Varying an antibody against a phage head-tail adapter protein

The target is a phage head-tail adapter protein: MDQIFEILKYDKTTVKNDLGQYVASYIPNGSFKGWLDMLGGNETIDQKAITANSTHVIVSPDINAQVTIADHVTYNGQVYEVTFVDNPVNINHHLEIYLKKVV

The starting antibody Fv, with heavy (HC) and light (LC) chains each numbered sequentially: VH: QVQLVQSGAEVKKPGSSVKVSCKASGYTFRLGETSWVRQAPGQGLEYLGYIVPLIDQANYNEKFKGRVTITADKSTSTAYMELSSLRSEDTAVYYCARAVRLSLYVDYKEVWGQGTMVTVSS VL: DVVMTQSPLSLPVTLGQPASISCRSSQSLLYNDGTNALNWFQQRPGQSPRRLIYKASNRLSGVPDRFSGSGSGTDFTLKISRVEAEDVGVYYCMQSLQNPDTFGQGTKLEIK

Modelled complex:
């Protein structure tokens, strides 16, 4: 069963604090389908460098998903920060979206 | 270390089916895809399709519409390609392959199985 | 299907000299992120294929820097700056922009 993830695009050009300084905000930017999996620490040594800062991964058949590093992704009330997006060898078969759970 | 080991050669009659296995070791099988490519004797390469085990979804070259089935067993880290209704032109070496990314900034390493010869003759 | 056409199909080369292989696609391989979905593979005699290049110009890990890829759109080139004996084999280009992935016919590189 496909899961639907909402994208919150990182922006630091729109919202200002009371001192007039621009601050990070997260703006809705569509959704994509995929499958969320928890990274259990049993990944092989050759993949461990990619997973070291991540708690989860989404595997998505939606190769045109507009998700990039620093964006947030939400699912079932849980917020995740995107740490890396991979299109393996850029052959447009699927995306691997690495995440760090927030809060 | 990182390897893909395929099942042995097979001789088949027209109209039968063949199922080739591809066992992975040394990397996390569930997180990426396994691809299948074939090569008829003296000919070039032809793409069959792939599977991503985590989502248990396969994608196929439509040329093989209805004859190819690609599956994965995460518990044994093994991918399978089954080709049915075999014809003499299906005689080929069948390969599995996987690309693995080593780090955020290092290029990919790609691993191929040794190939499985499937001969279809009456 | 996207048709991939290689030239030459046979390439005899003197050891230590450069080699160049051309690949042309029937439609543009430029993806919406500005990259080209073009790959190069090498198959040594009696061995499984291996990918040398992805995104038209990016080498995979362990591929010697004497191999380089270039081109955009429909026209692509693989170059070997100095051919070594271990470079003997068949070279294939492959597009991965449209399903199904399709290969060129192959170019057999030989030492003359």
């Amino acid at each position: 069963m496909d899961q639907i993830f909402e994208i919150l695009k990182y922006d630091k050009t729109t919202v200002k604090n009371d001192l007039g300084q621009y601050v990070a905000s997260y703006i809705p930017n569509g959704s994509f389908k995929g499958w969320l999996d928890m990274l259990g620490g049993n990944e092989t040594i050759d993949q461990k460098a990619i997973t070291a800062n991540s708690t989860h991964v989404i595997v998505s058949p939606d190769i045109n998903a507009q998700v990039t590093i620093a964006d947030h992704v939400t699912y079932n009330g849980q917020v995740y920060e995107v740490t890396f997006v991979d299109n393996p060898v850029n052959i447009n078969h699927h995306l691997e979206i690495y995440l760090k759970k927030v809060v | 270390q990182v390897q893909l080991v395929q099942s042995g050669a097979e001789v088949k009659k027209p109209g039968s089916s063949v199922k080739v296995s591809c066992k992975a070791s040394g990397y996390t099988f569930r997180l990426g895809e396994t691809s299948w490519v074939r090569q008829a004797p003296g000919q070039g390469l032809e793409y069959l399709g792939y599977i991503v085990p985590l989502i248990d979804q396969a994608n196929y070259n439509e040329k093989f519409k209805g004859r190819v089935t690609i599956t994965a067993d995460k518990s044994t880290s093994t991918a399978y390609m089954e080709l049915s209704s075999l014809r003499s032109e299906d005689t080929a070496v069948y390969y599995c392959a996987r690309a693995v990314r080593l780090s955020l900034y290092v290029d990919y390493k790609e691993v191929w199985g040794q190939g499985t010869m499937v001969t279809v003759s009456s | 299907d996207v048709v991939m056409t290689q030239s030459p199909l046979s390439l005899p080369v003197t050891l230590g000299q450069p080699a160049s292989i051309s690949c042309r696609s029937s439609q543009s391989l430029l993806y919406n992120d500005g990259t080209n979905a073009l790959n190069w593979f090498q198959q040594r005699p009696g061995q499984s294929p291996r990918r040398l290049i992805y995104k038209a110009s990016n080498r995979l890990s362990g591929v010697p820097d004497r191999f380089s890829g270039s081109g955009s759109g429909t026209d692509f080139t693989l170059k070997i700056s100095r051919v070594e004996a271990e470079d003997v084999g068949v070279y294939y280009c492959m597009q991965s922009l449209q399903n199904p992935d399709t290969f060129g016919q192959g170019t057999k590189l030989e030492i003359k």

All structures and binding outcomes here are computed predictions, not assay measurements.

1. What does HC T28I + LC D101E do? HC Thr28 hydrogen-bonds to target Gln47 and the Thr44 backbone, and LC Asp101 to target His93. Prediction: Computed binding goes up, making this the current lead. HC Ile28 packs against Gln47 and still bonds to it through its own backbone, while LC Glu101 keeps the His93 bond. Nonpolar packing may outweigh the hydrogen bonds lost here and elsewhere, but this trial cannot separate the two changes.

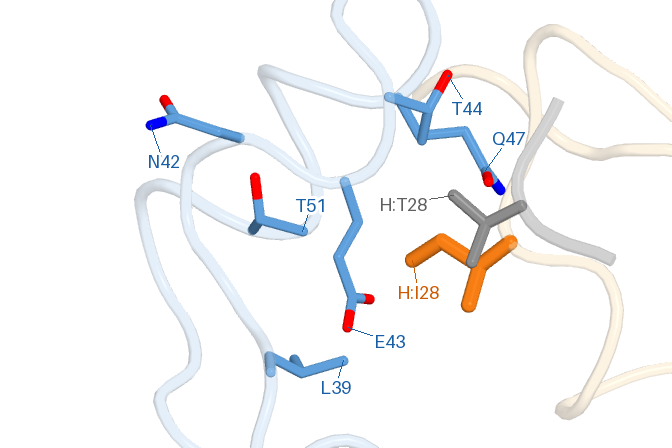
HC T28I near target Glu43, Thr44 and Gln47, with the old side chain gray, the new one orange and target residues blue. Throughout, dashed lines are the polar contacts of just the one model drawn; the text goes by what most predictions agree on, which may be fewer bonds.

2. How does HC Y108F fare? In CDR-H3, HC Tyr108 lies against target Asp86, Pro88 and Val89, hydrogen-bonding to Asp86 and the backbone of Asn87 and Val89. Prediction: The variant is a far poorer predicted binder. It cannot be placed reliably on the target, so blaming the missing hydroxyl is only a tentative inference.

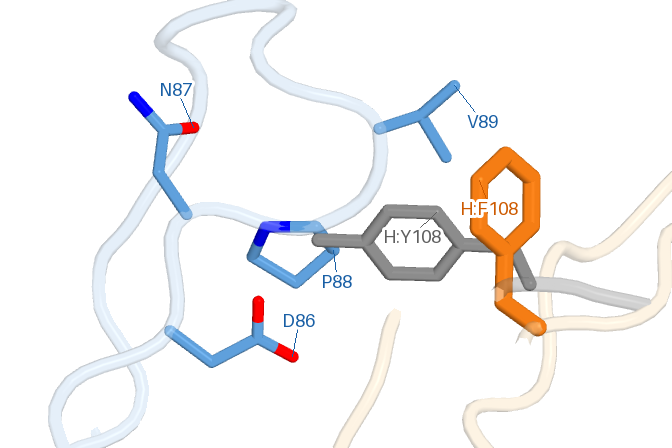
HC Y108F with target Asp86, Asn87, Pro88 and Val89.

3. What happens with HC L54F? HC Leu54, in CDR-H2, rests on target Trp35, Asp37 and Val59. Prediction: Predicted affinity is lower. Phenylalanine meets the same residues, so the contacts do not explain the drop. A rigid ring may simply fit this surface less well.

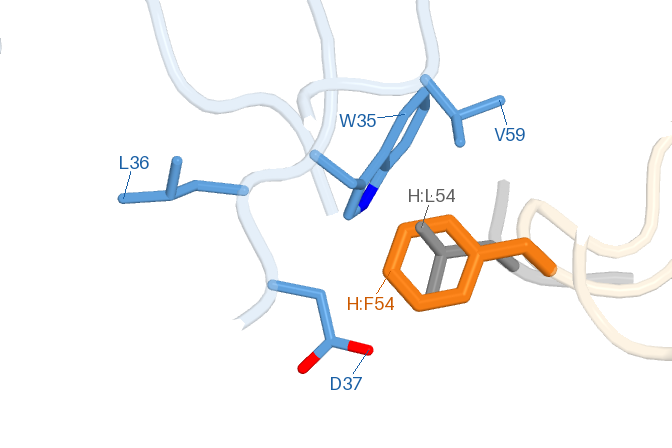
HC L54F beside target Trp35, Asp37 and Val59.

4. What about HC R101F? HC Arg101, in CDR-H3, forms a salt bridge with target Asp86, lies against Ile50 and Phe84, and bonds through its backbone to Gln47. Prediction: This change is expected to reduce affinity sharply. No dependable binding arrangement emerges. The site probably prefers a flexible, positive side chain to a neutral ring.

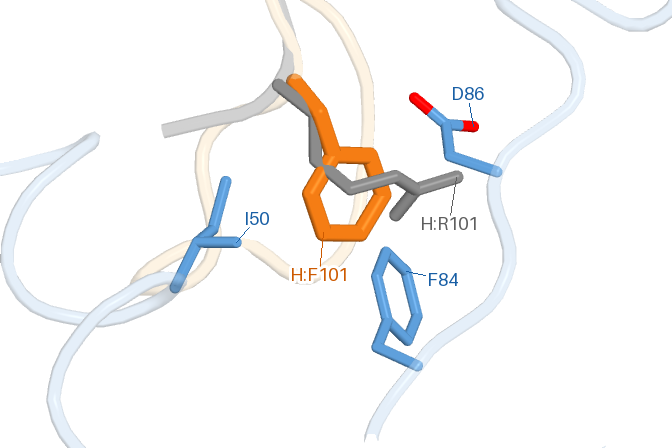
HC R101F with target Ile50, Phe84 and Asp86.

5. How does HC Q57L affect binding? In the current lead, HC Gln57 of CDR-H2 hydrogen-bonds to the backbone of target His93. Prediction: The variant is a better predicted binder and becomes the current lead. Leucine only grazes target Pro61 and His93, while LC Thr35 gains a hydrogen bond to target Asn90. The local contacts offer little explanation, and the benefit may be indirect.

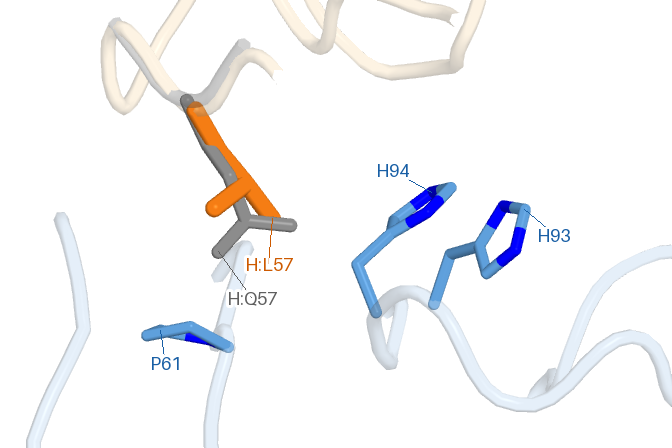
HC Q57L near target Pro61, His93 and His94.

6. What comes of HC G32S + LC E101I? HC Gly32 sits at the fringe of target His94 and Glu96, and LC Glu101 hydrogen-bonds to target His93. Prediction: Computed binding goes down steeply. The antibody shifts on the target, with HC Ser32 just reaching Gln47 and LC Ile101 brushing Ile91 and His93. Losing a polar partner for His93 could be responsible, as could losing glycine's backbone freedom.

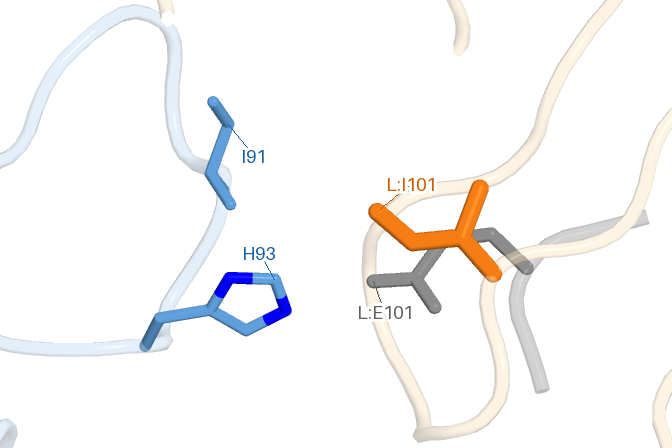
LC E101I with target Ile91 and His93.

7. What is the effect of HC V52Q? HC Val52, in CDR-H2, sits against target His94. Prediction: This is a poorer predicted binder. Glutamine keeps that contact and reaches target Val59, which HC Leu31 no longer touches. The longer, polar side chain may intrude on a patch better served by nonpolar ones.

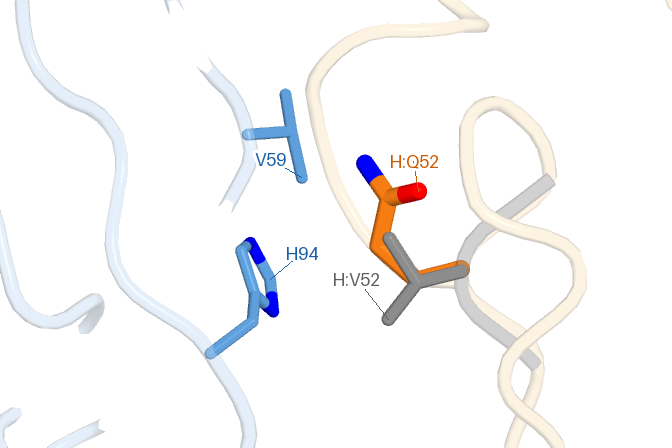
HC V52Q beside target Val59 and His94.

8. Does HC L31I make a difference? In the current lead, HC Leu31 of CDR-H1 contacts target Val57 and Val59. Prediction: The change is expected to enhance affinity and joins the current lead. Isoleucine keeps Val59 and trades Val57 for Tyr98, although HC Arg101 leaves target Ile50. Branching closer to the backbone may match these strands better at the same side-chain size.

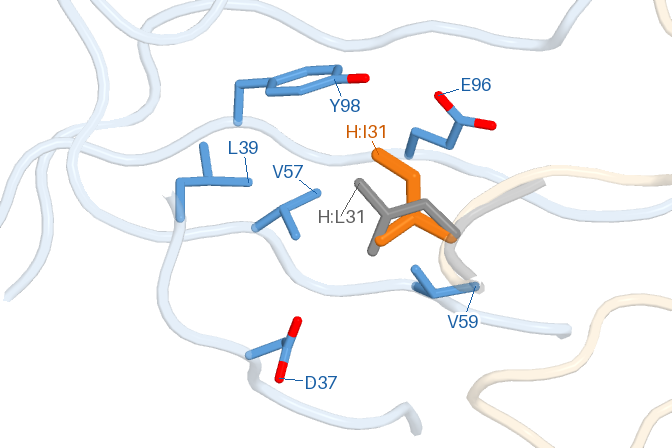
HC L31I among target Val57, Val59 and Tyr98.

9. What does HC D56N + L102N do? HC Asp56 hardly reaches target Met1, and HC Leu102 leans on target Asp46. Prediction: Computed binding is about the same, and the current lead stays. HC Asn56 has no lasting contact, while HC Asn102 remains against Asp46 and hydrogen-bonds to its backbone. HC Tyr27 loses its packing with target Gln47, so gains and losses may cancel.

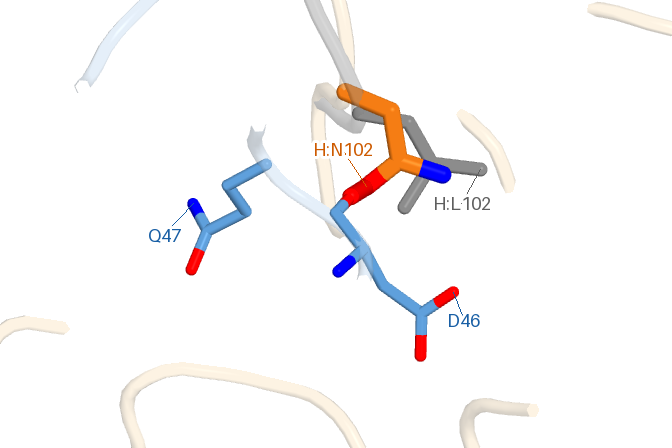
HC L102N with target Asp46 and Gln47.

10. How about HC D56G? This removes the CDR-H2 side chain that skims target Met1. Prediction: Predicted affinity is essentially unchanged, and the change is not kept. Glycine makes no persistent contact, suggesting that this position contributes little to the interface.

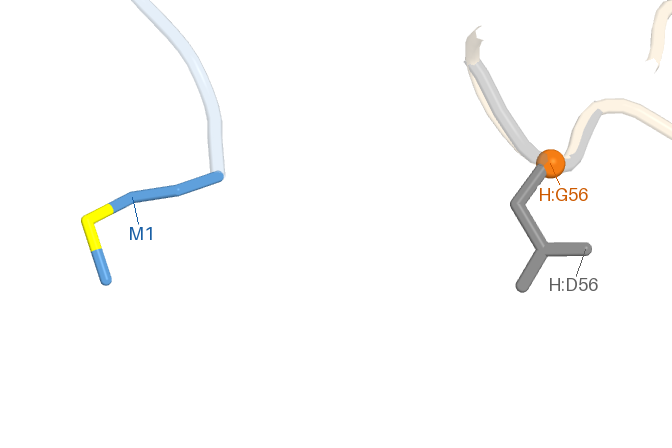
HC D56G near target Met1.

11. What follows from HC I28T, which restores the starting residue? HC Ile28 now packs against target Glu43 and Ile45 and bonds through its backbone to Gln47. Prediction: Computed binding goes down. Threonine adds a hydrogen bond to Gln47 but gives up the packing, and HC Ile31 loses target Tyr98. This isolates a benefit of isoleucine, probably its larger nonpolar surface against the target loop.

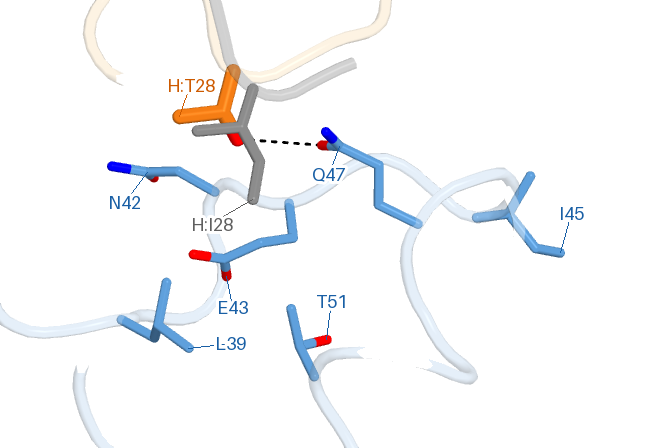
HC I28T beside target Glu43, Ile45 and Gln47.

12. How does HC I55F compare? HC Ile55, in CDR-H2, touches target Val59 and Pro61. Prediction: The change is expected to reduce affinity. Phenylalanine keeps both partners, leaving no clear cause in the contacts. As at HC position 54, a smaller aliphatic side chain may fit more comfortably.

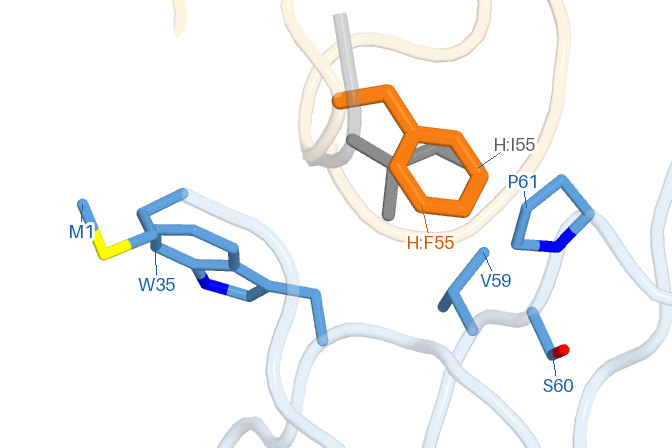
HC I55F with target Trp35, Val59 and Pro61.

13. What happens with HC R101K + LC Y31G? HC Arg101 pairs with target Asp86 and contacts Phe84 and Gln47, while LC Tyr31 rests on target Asn92. Prediction: Computed binding holds roughly level, so the current lead stands. Lysine keeps Phe84 and Gln47 and picks up Ile50, but lacks the salt bridge. Glycine makes no stable contact. Neither the bridge nor the tyrosine ring seems essential, though the paired changes could mask each other's effects.

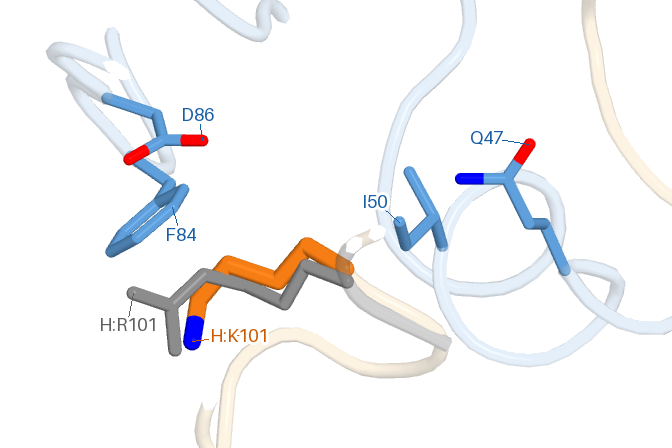
HC R101K among target Gln47, Ile50, Phe84 and Asp86.

14. What does HC I28K bring? HC Ile28 lies along target Glu43 and Ile45, its backbone bonded to Gln47. Prediction: Predicted affinity is lower. Lysine exchanges those contacts for a hydrogen bond to the target Met38 backbone and forms no salt bridge with Glu43. As with threonine, a polar bond seems a poor trade for isoleucine's packing.

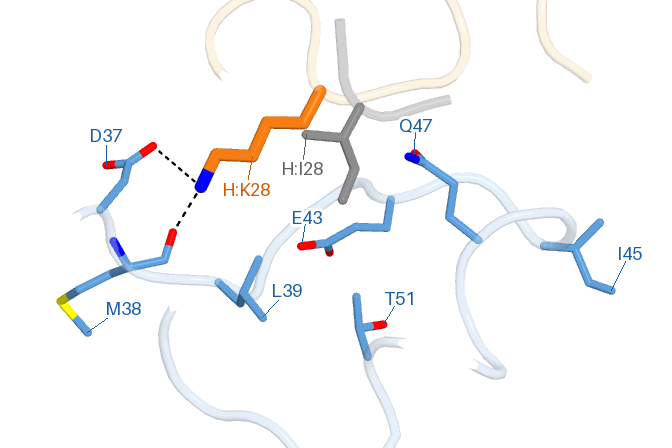
HC I28K near target Met38, Glu43, Ile45 and Gln47.

15. How does HC Y108F fare now that the current lead includes HC Q57L + L31I? HC Tyr108 still packs and hydrogen-bonds along target Asp86 to Val89. Prediction: Computed binding is little changed, and tyrosine is retained. Phenylalanine keeps the packing without the hydrogen bonds, and HC Arg101 gains packing against Asp86. The hydroxyl thus appears dispensable here. The contrast with trial 2 may reflect the intervening changes or uncertainty in the predictions.

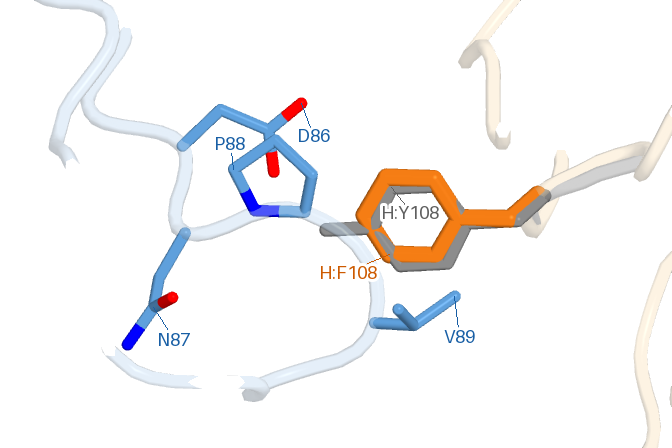
HC Y108F beside target Asp86, Asn87, Pro88 and Val89.

16. What is the result of HC Y50T? HC Tyr50, in CDR-H2, lies against target His93. Prediction: The variant is a poorer predicted binder. Threonine makes only glancing contact with His93, probably because it is too short to replace the ring.

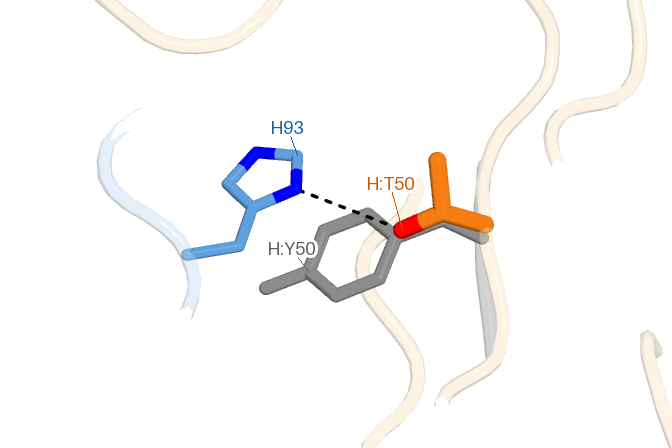
HC Y50T with target His93.

The best design is the current lead from trial 8, carrying HC T28I + L31I + Q57L + LC D101E. It is a far better predicted binder than the start, with a confidently modelled interface.

Its sequence: VH: QVQLVQSGAEVKKPGSSVKVSCKASGYIFRIGETSWVRQAPGQGLEYLGYIVPLIDLANYNEKFKGRVTITADKSTSTAYMELSSLRSEDTAVYYCARAVRLSLYVDYKEVWGQGTMVTVSS VL: DVVMTQSPLSLPVTLGQPASISCRSSQSLLYNDGTNALNWFQQRPGQSPRRLIYKASNRLSGVPDRFSGSGSGTDFTLKISRVEAEDVGVYYCMQSLQNPETFGQGTKLEIK

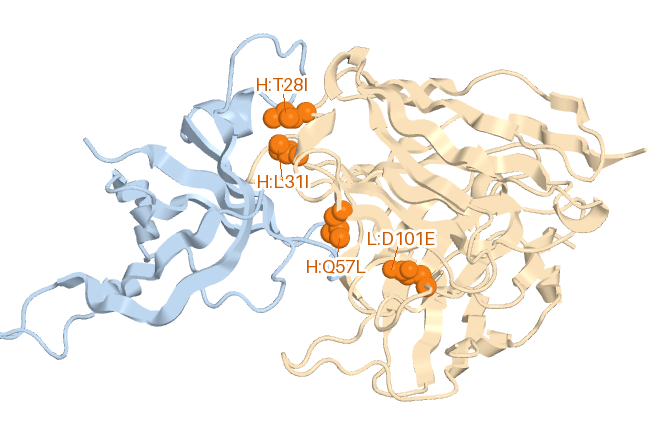
The final complex, with the target pale blue, the antibody pale orange and side chains that differ from the start as orange spheres.

What does this target want from a binder? The predictions favor branched, nonpolar side chains in CDR-H1 and CDR-H2: HC Ile28 against target Glu43 and Ile45, HC Ile31 against Val59 and Tyr98, HC Val52 on His94, and HC Leu54 and Ile55 around Val59. Leucine is also preferred to glutamine at HC position 57, for unclear reasons.

Around target His93, they favor a ring at HC Tyr50 and, less certainly, a hydrogen-bonding partner such as LC Glu101. HC Glu33 also bonds to His93, and HC Arg30 forms salt bridges with target Asp37 and Glu43, though neither is varied here. In CDR-H3, the modelled interface uses a long, positive side chain at HC position 101 beside target Phe84, and a ring at HC position 108 over target Pro88 and Val89, where tyrosine is the safer choice.

The predictions argue against phenylalanine at HC positions 54, 55 and 101, threonine or lysine at 28, threonine at 50, glutamine at 52, and the combination HC G32S + LC E101I.